# Changing a minibinder against a Marinobacter nuclear transport factor 2 family protein

The target, a nuclear transport factor 2 family protein from an unclassified Marinobacter: MTVHSFNGHDATTNQQLSLLQEFMNLFNTIQAKRIGPLDAVYHPDVKFQDPFVTIQTRPELARYLEAAYHNVLSCRFQFGDPVLSGNAAYLPWLMTVCHKRLRGGDPIVVEGVSYLRDCDGRIIWHRDYFDAGQLVYENIPVLGAVVRWLRRHAG

The starting minibinder: DNFMSFFFRELKPLAKIALPLADDDPELKKLLKELIDVLENGGDEDEAMEIAEKLAKAFEEREKENQ

Modelled complex:
């Protein structure tokens, strides 16, 4: 997916679109053994949040991403069209991930949105929204099984 | 791995709820105790996942017996 440049965009909007392209490129080249350079995309003081954690600073984010991708066999994002407002962007995506601990490494599709704010040409706030509960319950058989067992024995 | 941490945070309370309901099922109760012990004592992620897989099979077997 490519971020489109429209006639009439001012320099600030074009800088945001260029930053978004770098963001998308970063996450579509990320691999279990290599996290791309965060300097071009993230402000040193970035705050990151997803359904699992809140992380402060670019070095801490790098460590978090390395850990998060440790068991990932492959990961690819299909990014939708962003919605821009001031220094903020909402970027929808579809992630296809193969994780060695989930479904024996079979592909899992996760829908989500990244809320991004920029400062000095870099992302200073990044929050990912996706349904972590549904993801866990649909892709780890023991959780479904214990819930079904409980319904039979408690109900 | 943050996903695995979230998974175990969801699984632990379910296992604790199930444990007293499994008093008449020694094999299931043993697996539930092992899982809870590993999760509470900071056990290895691989060990916890191995026990969780055994639990999934054990629950599935009981489900088939009730059909």
């Amino acid at each position: 997916m490519t971020v489109h440049s429209f006639n009439g965009h001012d320099a600030t909007t074009n800088q945001q679109l260029s930053l978004l392209q770098e963001f998308m490129n970063l996450f579509n080249t990320i691999q279990a053994k290599r996290i791309g350079p965060l300097d071009a995309v993230y402000h040193p003081d970035v705050k990151f949040q997803d359904p699992f954690v809140t992380i402060q600073t670019r070095p801490e984010l790098a460590r978090y991403l390395e850990a998060a991708y440790h068991n990932v066999l492959s990961c690819r994002f299909q990014f939708g069209d962003p919605v821009l407002s001031g220094n903020a962007a909402y970027l929808p995506w579809l992630m296809t991930v193969c994780h060695k601990r989930l479904r024996g490494g079979d592909p899992i599709v996760v829908e989500g949105v990244s809320y991004l704010r920029d400062c000095d040409g870099r992302i200073i706030w990044h929050r990912d929204y996706f349904d972590a509960g549904q993801l866990v319950y649909e892709n780890i058989p023991v959780l479904g099984a214990v819930v079904r067992w409980l319904r039979r024995h408690a109900g | 791995d943050n996903f695995m941490s979230f998974f175990f945070r969801e699984l632990k309370p379910l296992a604790k709820i199930a444990l007293p309901l499994a008093d008449d099922d020694p094999e299931l109760k043993k697996l539930l105790k092992e899982l809870i012990d590993v999760l509470e004592n900071g056990g290895d992620e691989d060990e916890a996942m191995e026990i969780a897989e055994k639990l999934a099979k054990a629950f599935e077997e009981r489900e088939k017996e009730n059909q």

All structures here were computed, and every verdict on binding comes from a prediction, not a measurement.

Design 1 made two changes in the binder's first helix, F3G and E10Q. The starting design had no reliable placement on the target, so neither old residue had known contacts. Predicted affinity was lower. The placement stayed uncertain, leaving no contacts to explain the result, and the starting sequence remained the working design.

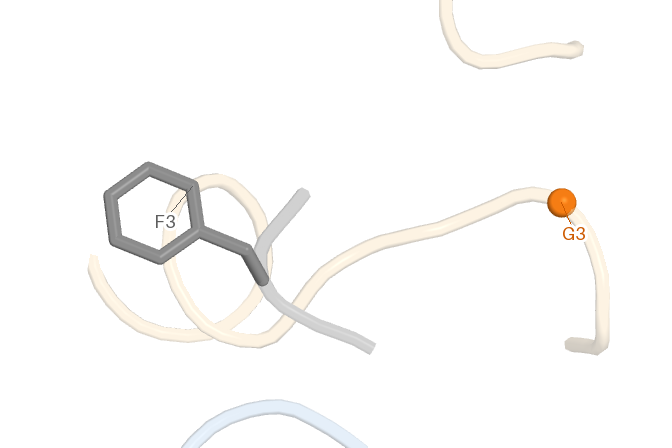
F3G, with the old binder laid onto the new pose, the old side chain in gray and the new residue in orange; target residues, blue in these close-ups, are too distant to appear. The close-ups each come from a single predicted structure, whose polar contacts are dashed; the description keeps to bonds found in a majority of the models.

Design 2 paired N2P in the first helix with A56H in the third, again at positions without known contacts. The modelled interface improved greatly, and this became the working design. The binder now docked convincingly, with Pro2 against the target's Phe52, Tyr64 and Ala68, and His56 against its Pro141 and Val142. Proline suits the start of a helix and offers aromatic neighbors a nonpolar ring, while histidine reaches farther than alanine. Either could have driven the gain.

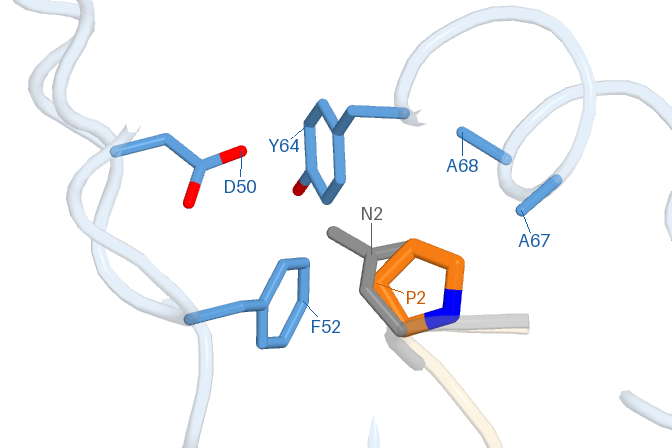
N2P beside the target's Asp50, Phe52, Tyr64, Ala67 and Ala68.

Design 3 tried P2A and L14F, replacing that proline and a first-helix leucine that lay against the target's Val146 and Val147. Predicted affinity was far lower, so both were dropped. The binder no longer had a dependable position. Losing proline's rigidity, crowding the valines with a phenyl ring, or both may have been responsible.

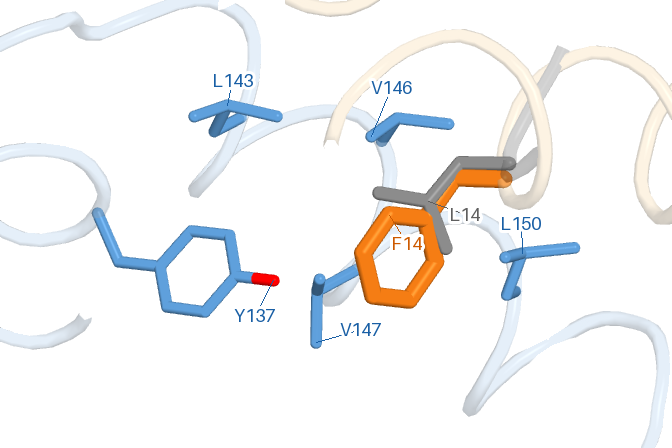
L14F with the target's Tyr137, Leu143, Val146, Val147 and Leu150.

Design 4 combined F3I and I17Q in the first helix. Phe3 had touched the target's Phe52, His99, Leu102 and Leu135, and Ile17 its Leu150. The modelled interface improved, and both were carried forward. Ile3 kept all those partners except His99, Gln17 still met Leu150, and the binder's Leu21 gained the target's His153. A smaller hydrophobic residue at position 3 may have let the helix settle better, though neither change was tested alone.

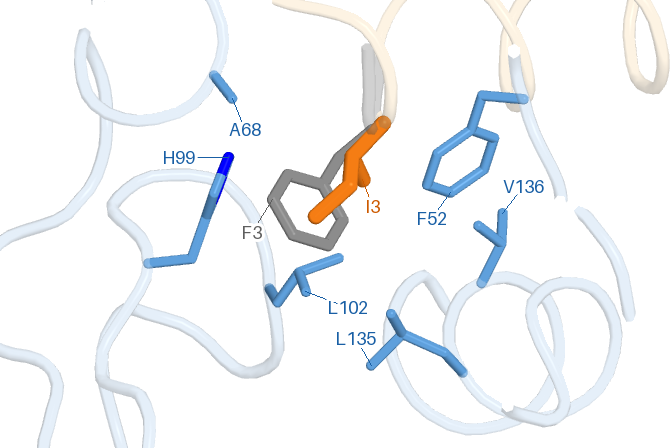
F3I among the target's Phe52, Ala68, His99, Leu102, Leu135 and Val136.

Design 5 introduced P2Y and L11I. Pro2 had nestled against the target's Phe52, Tyr64 and Ala68, and Leu11, farther along the helix, against its Leu143. The pair was expected to hurt and was set aside. Tyr2 traded Ala68 for the target's Val53, Ile11 kept Leu143, and the binder's Leu55 pressed closer to the target's Val142. Tyrosine may have fitted the proline's niche less neatly.

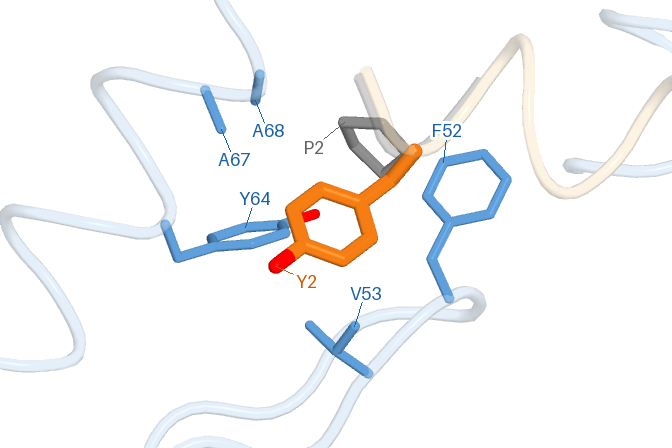
P2Y near the target's Phe52, Val53, Tyr64, Ala67 and Ala68.

Design 6 made one change, F6Y, at a first-helix ring resting on the target's Phe52, Gly133 and Val136. Predicted affinity was higher, and Tyr6 joined the working design. Its partners were the same, so the contacts did not explain the gain. The hydroxyl may simply have suited a partly exposed ring edge.

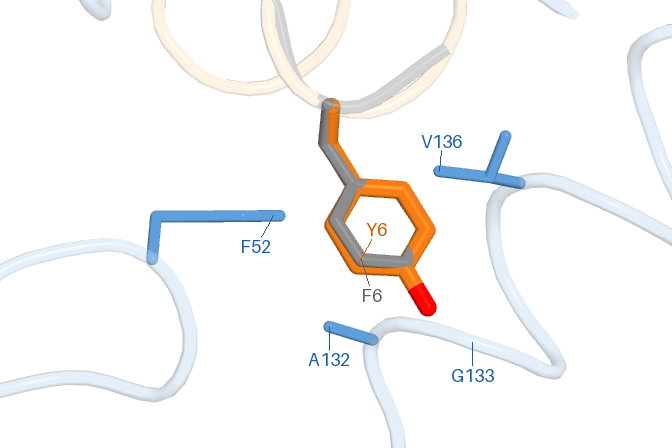
F6Y with the target's Phe52, Ala132, Gly133 and Val136.

Design 7 tested L55V in the third helix, where the leucine only grazed the target's Val142. The modelled interface deteriorated, and leucine stayed. Val55 also grazed Val142, but the binder's Phe59 lost the target's Ala145. Valine is shorter and less comfortable in helices, so it may have unsettled the support for Phe59.

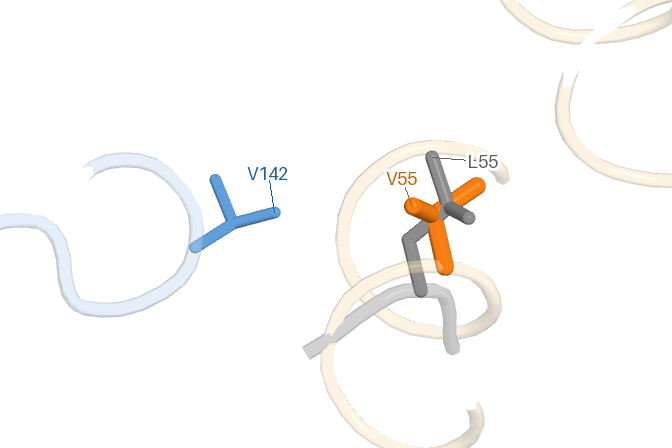
L55V opposite the target's Val142.

Design 8 brought together M4L and E45M. Met4 had lain against the target's His99 and Arg101, while Glu45, in the third helix, made a hydrogen bond to its Asn71 and a salt bridge to Arg101. Predicted affinity fell, and neither was kept. Leu4 retained only Arg101 and Met45 found no lasting partner, although the binder's Tyr6 gained the target's Ala132. Removing the negative charge opposite the arginine was a plausible cause.

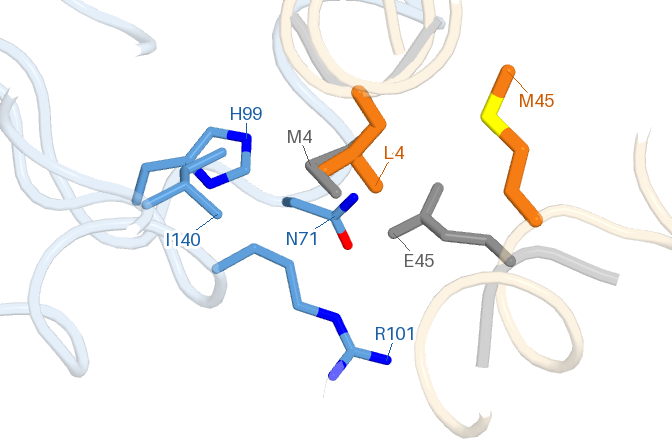
M4L and E45M with the target's Asn71, His99, Arg101 and Ile140.

Design 9 carried D24G in a loop and E50A in the third helix, where neither residue had a regular target partner. Predicted affinity was about level, and the working design stood. The replacements also stayed clear of the target, suggesting that these two charges mattered little to the interface.

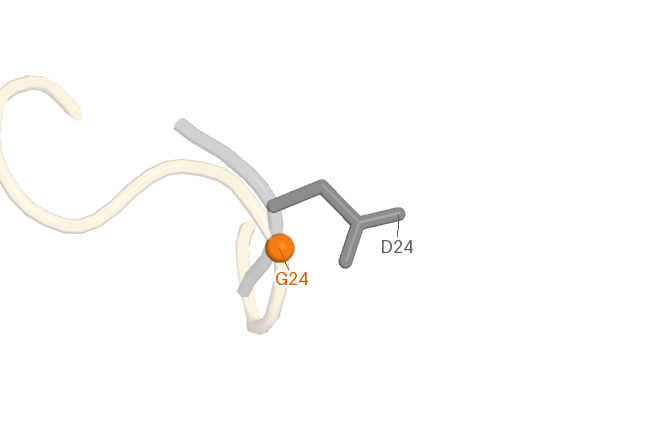
D24G, with no target residue close enough to draw.

Design 10 joined P2D to A52S. Pro2 had occupied its niche among the target's Phe52, Tyr64 and Ala68, and the binder's Ala52, in the third helix, had brushed the target's Val142. The modelled interface deteriorated sharply, so both were discarded. Ser52 still brushed Val142. Asp2 kept Phe52 and hydrogen-bonded to Tyr64, but lost Ala68 and sat near the target's Asp50. Repulsion between the aspartates probably contributed.

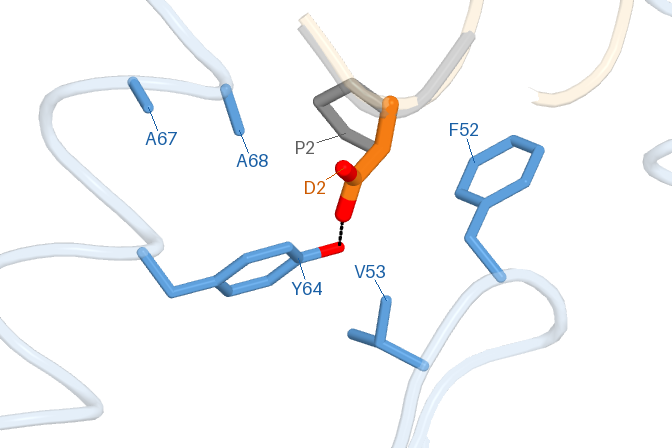
P2D beside the target's Phe52, Val53, Tyr64, Ala67 and Ala68.

Design 11 replaced two acids through D1N and E45A. The binder's terminal Asp1 had hydrogen-bonded to the target's Asn71 and His99, and Glu45 had engaged its Asn71 and Arg101. This was expected to hurt badly and was not adopted. Asn1 only skimmed the surface, Ala45 made no stable contact, and the binder's Met4 lost His99. The two acids had apparently anchored this polar patch, though their shares could not be separated.

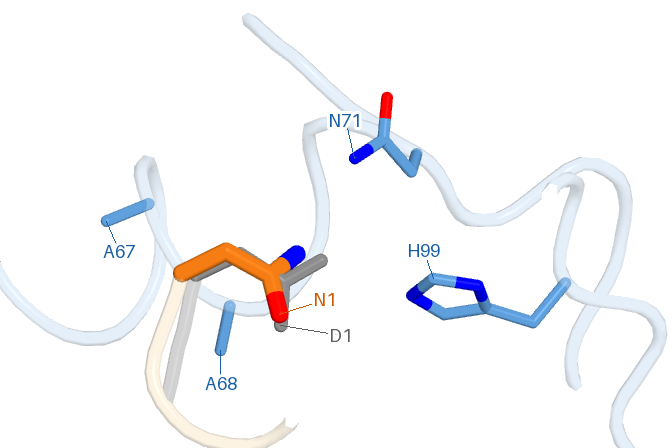
D1N near the target's Ala67, Ala68, Asn71 and His99.

Design 12 reversed a charge in the second helix with K33E, at a lysine with no persistent target contact. The modelled interface was essentially unchanged, and lysine stayed. The glutamate found no partner either, as might be expected away from the binding face.

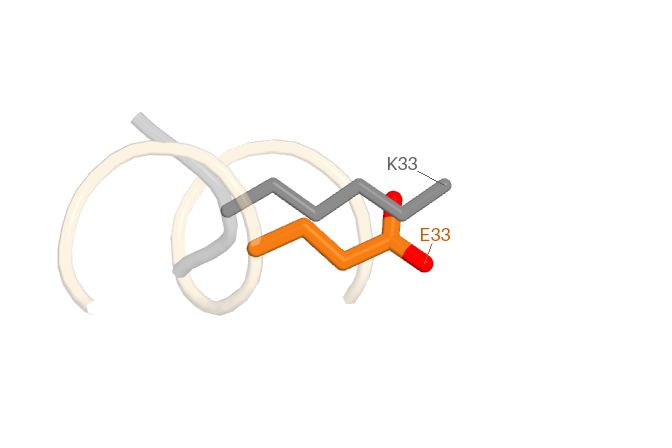
K33E, with no target residue in range.

Design 13 altered the end of the third helix with K64R and N66A. Lys64 had no consistent partner, and Asn66 just reached the target's Arg152. Predicted affinity held steady, and neither was retained. Arg64 stayed free while Ala66 settled against Arg152, a peripheral contact that seemed to add little.

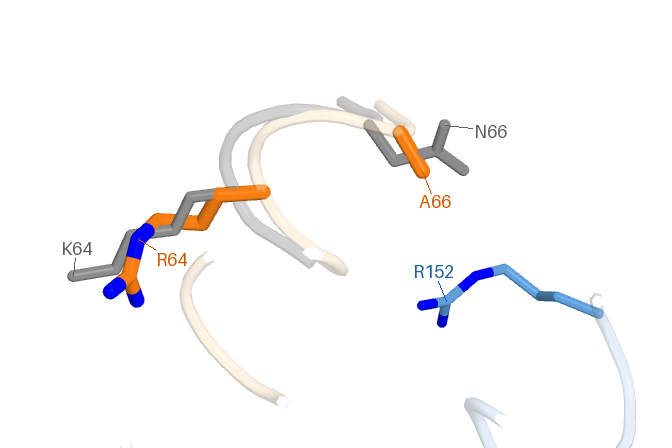
N66A and K64R with the target's Arg152.

Design 14 made A15S in the first helix and L35V in the second, both outside the contact surface. The pair was expected neither to help nor to hurt, and was left behind. Both new residues stayed off the target. The binder's Glu45 and Leu55 packed closer to the target's Arg101 and Val142, respectively, while Leu14 lost the target's Leu150, shifts that perhaps cancelled out.

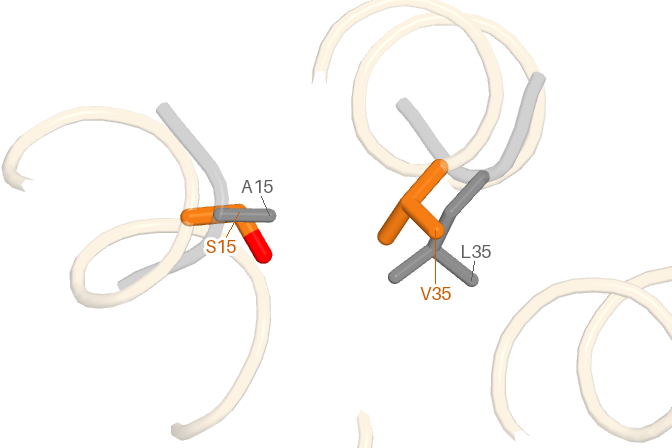
A15S and L35V, with no target residue near enough to show.

Design 15 shortened side chains in the first two helices with L19A and K30S, neither of which had engaged the target. Predicted affinity was much the same, so the working design stood. The replacements made no lasting contacts. The binder's Glu63 left the target's Arg148 for a salt bridge with Arg152, and Leu21 lost the target's His153, suggesting some play at this edge.

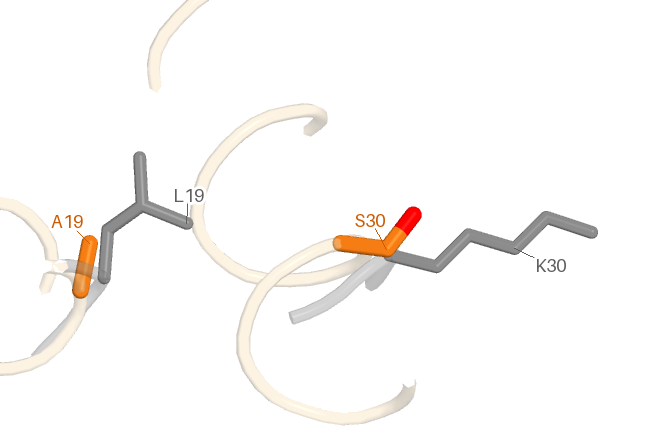
L19A and K30S, without any nearby target residue.

Design 16 tried P13A at a mid-helix proline with no regular target contact. The modelled interface was about as good as before, and proline stayed. Ala13 had no partner either. The binder's Glu45 lost its hydrogen bond to the target's Asn71, and Met49 parted from the target's Arg101, so those two contacts appeared dispensable.

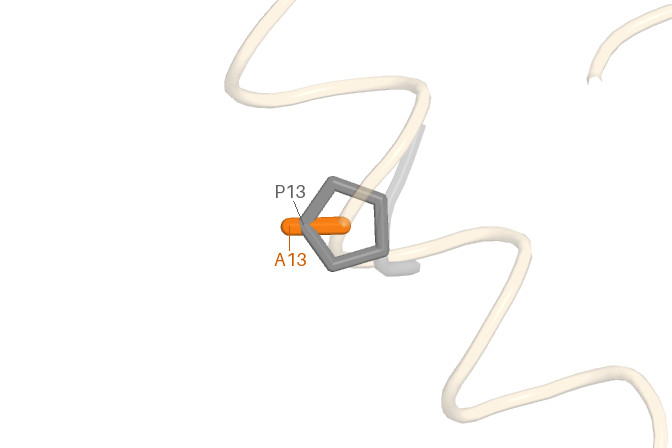
P13A, with no target residue within drawing distance.

Design 17 combined D1S and L11Y. Asp1 had hydrogen-bonded to the target's Asn71 and His99, and Leu11 had rested on its Leu143. Predicted affinity dropped steeply, and both were rejected. Tyr11 spread across the target's Val142, Leu143 and Val146, and Tyr6 gained its Ala132. Ser1, however, moved to the target's Ala68 and a backbone hydrogen bond with Ala67, and Glu45 lost its salt bridge to Arg101. The extra packing probably could not replace those polar links, or the bulky tyrosine itself displaced the binder.

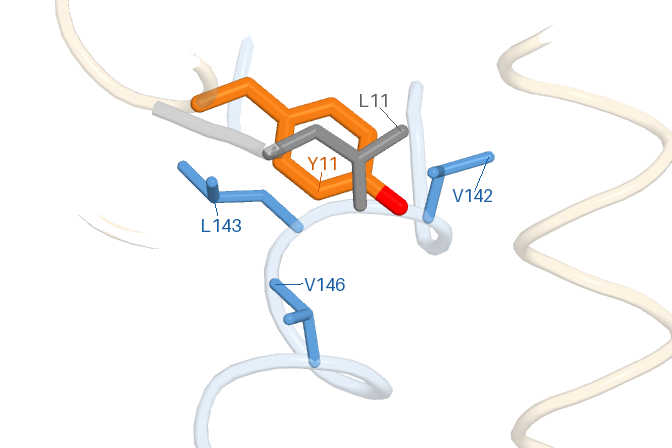
L11Y against the target's Val142, Leu143 and Val146.

Design 18 paired I3L with H56N. Ile3 had touched the target's Phe52, Leu102 and Leu135, and His56 its Pro141 and Val142. Predicted affinity hardly moved, and neither was taken up. Both replacements kept those partners, with Leu3 adding the target's Val136 and Asn56 a hydrogen bond to the Val142 backbone. The binder's Pro2 and Tyr6 also gained the target's Ala67 and Ala132, respectively. Preserving the original packing seemed to matter more than extending it.

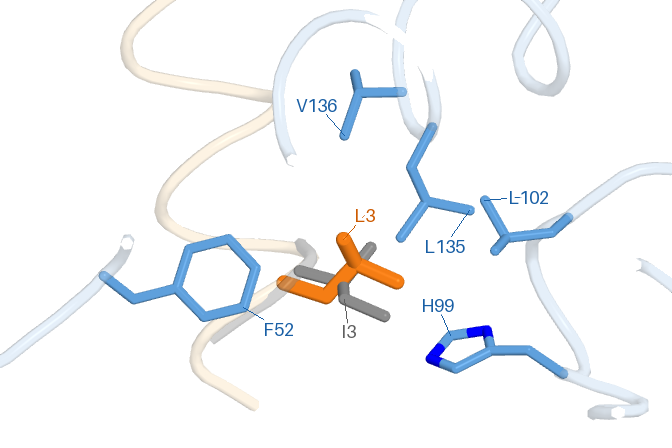
I3L among the target's Phe52, His99, Leu102, Leu135 and Val136.

Design 19 made K12R in the first helix and L31I in the second, where neither residue had a steady partner on the target. The modelled interface showed no clear change, and neither was kept. The similar replacements also stayed off the target. The binder's Leu55 drew closer to the target's Val142, while Ala18 and Glu63 lost packing with its Leu150 and Arg148, apparently small adjustments.

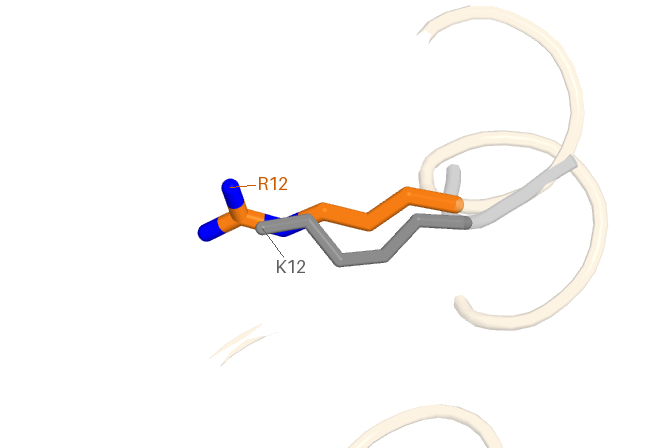
K12R, with no target residue close by.

The best overall was design 6, carrying N2P, F3I, F6Y, I17Q and A56H. Its modelled interface was confidently placed and far better than the start's.

Its sequence: DPIMSYFFRELKPLAKQALPLADDDPELKKLLKELIDVLENGGDEDEAMEIAEKLHKAFEEREKENQ

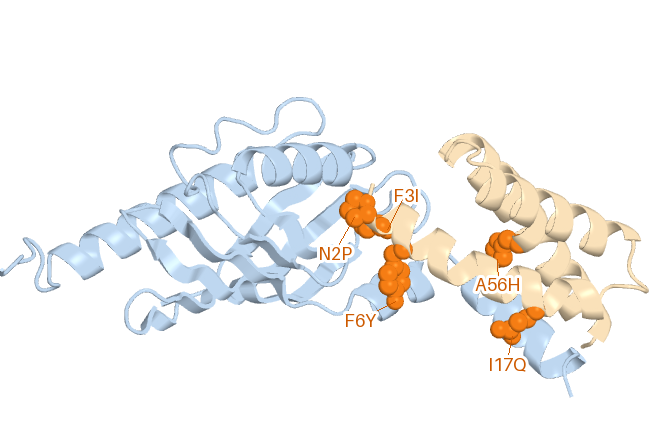
The final complex, with the target pale blue, the binder pale orange and side chains that differ from the start as orange spheres.

For this target, the predictions favor a largely hydrophobic first helix. Pro2 sits against the target's Phe52 and Tyr64, position 3 takes isoleucine or leucine beside its Leu102 and Leu135, and position 6 prefers tyrosine to phenylalanine. The binder's Phe7, Leu11, Leu14, Ala18 and Leu21 continue the stripe along the target's surface from Val136 to Ala154, with Glu10 hydrogen-bonding to its Tyr137. From the third helix, histidine or asparagine at 56 covers the target's Pro141 and Val142, and Phe59 meets its Ala145, Val146 and Trp149.

The models also favor acids at binder positions 1 and 45, facing the target's Asn71, His99 and Arg101. They argue against removing those acids, shortening Leu55 to valine, or replacing Pro2, especially with a negative charge near the target's Asp50. Only the evidence at positions 6 and 55 among these came from single changes. Positions away from the target tolerated substitution, and extra contacts alone did not reliably raise predicted affinity.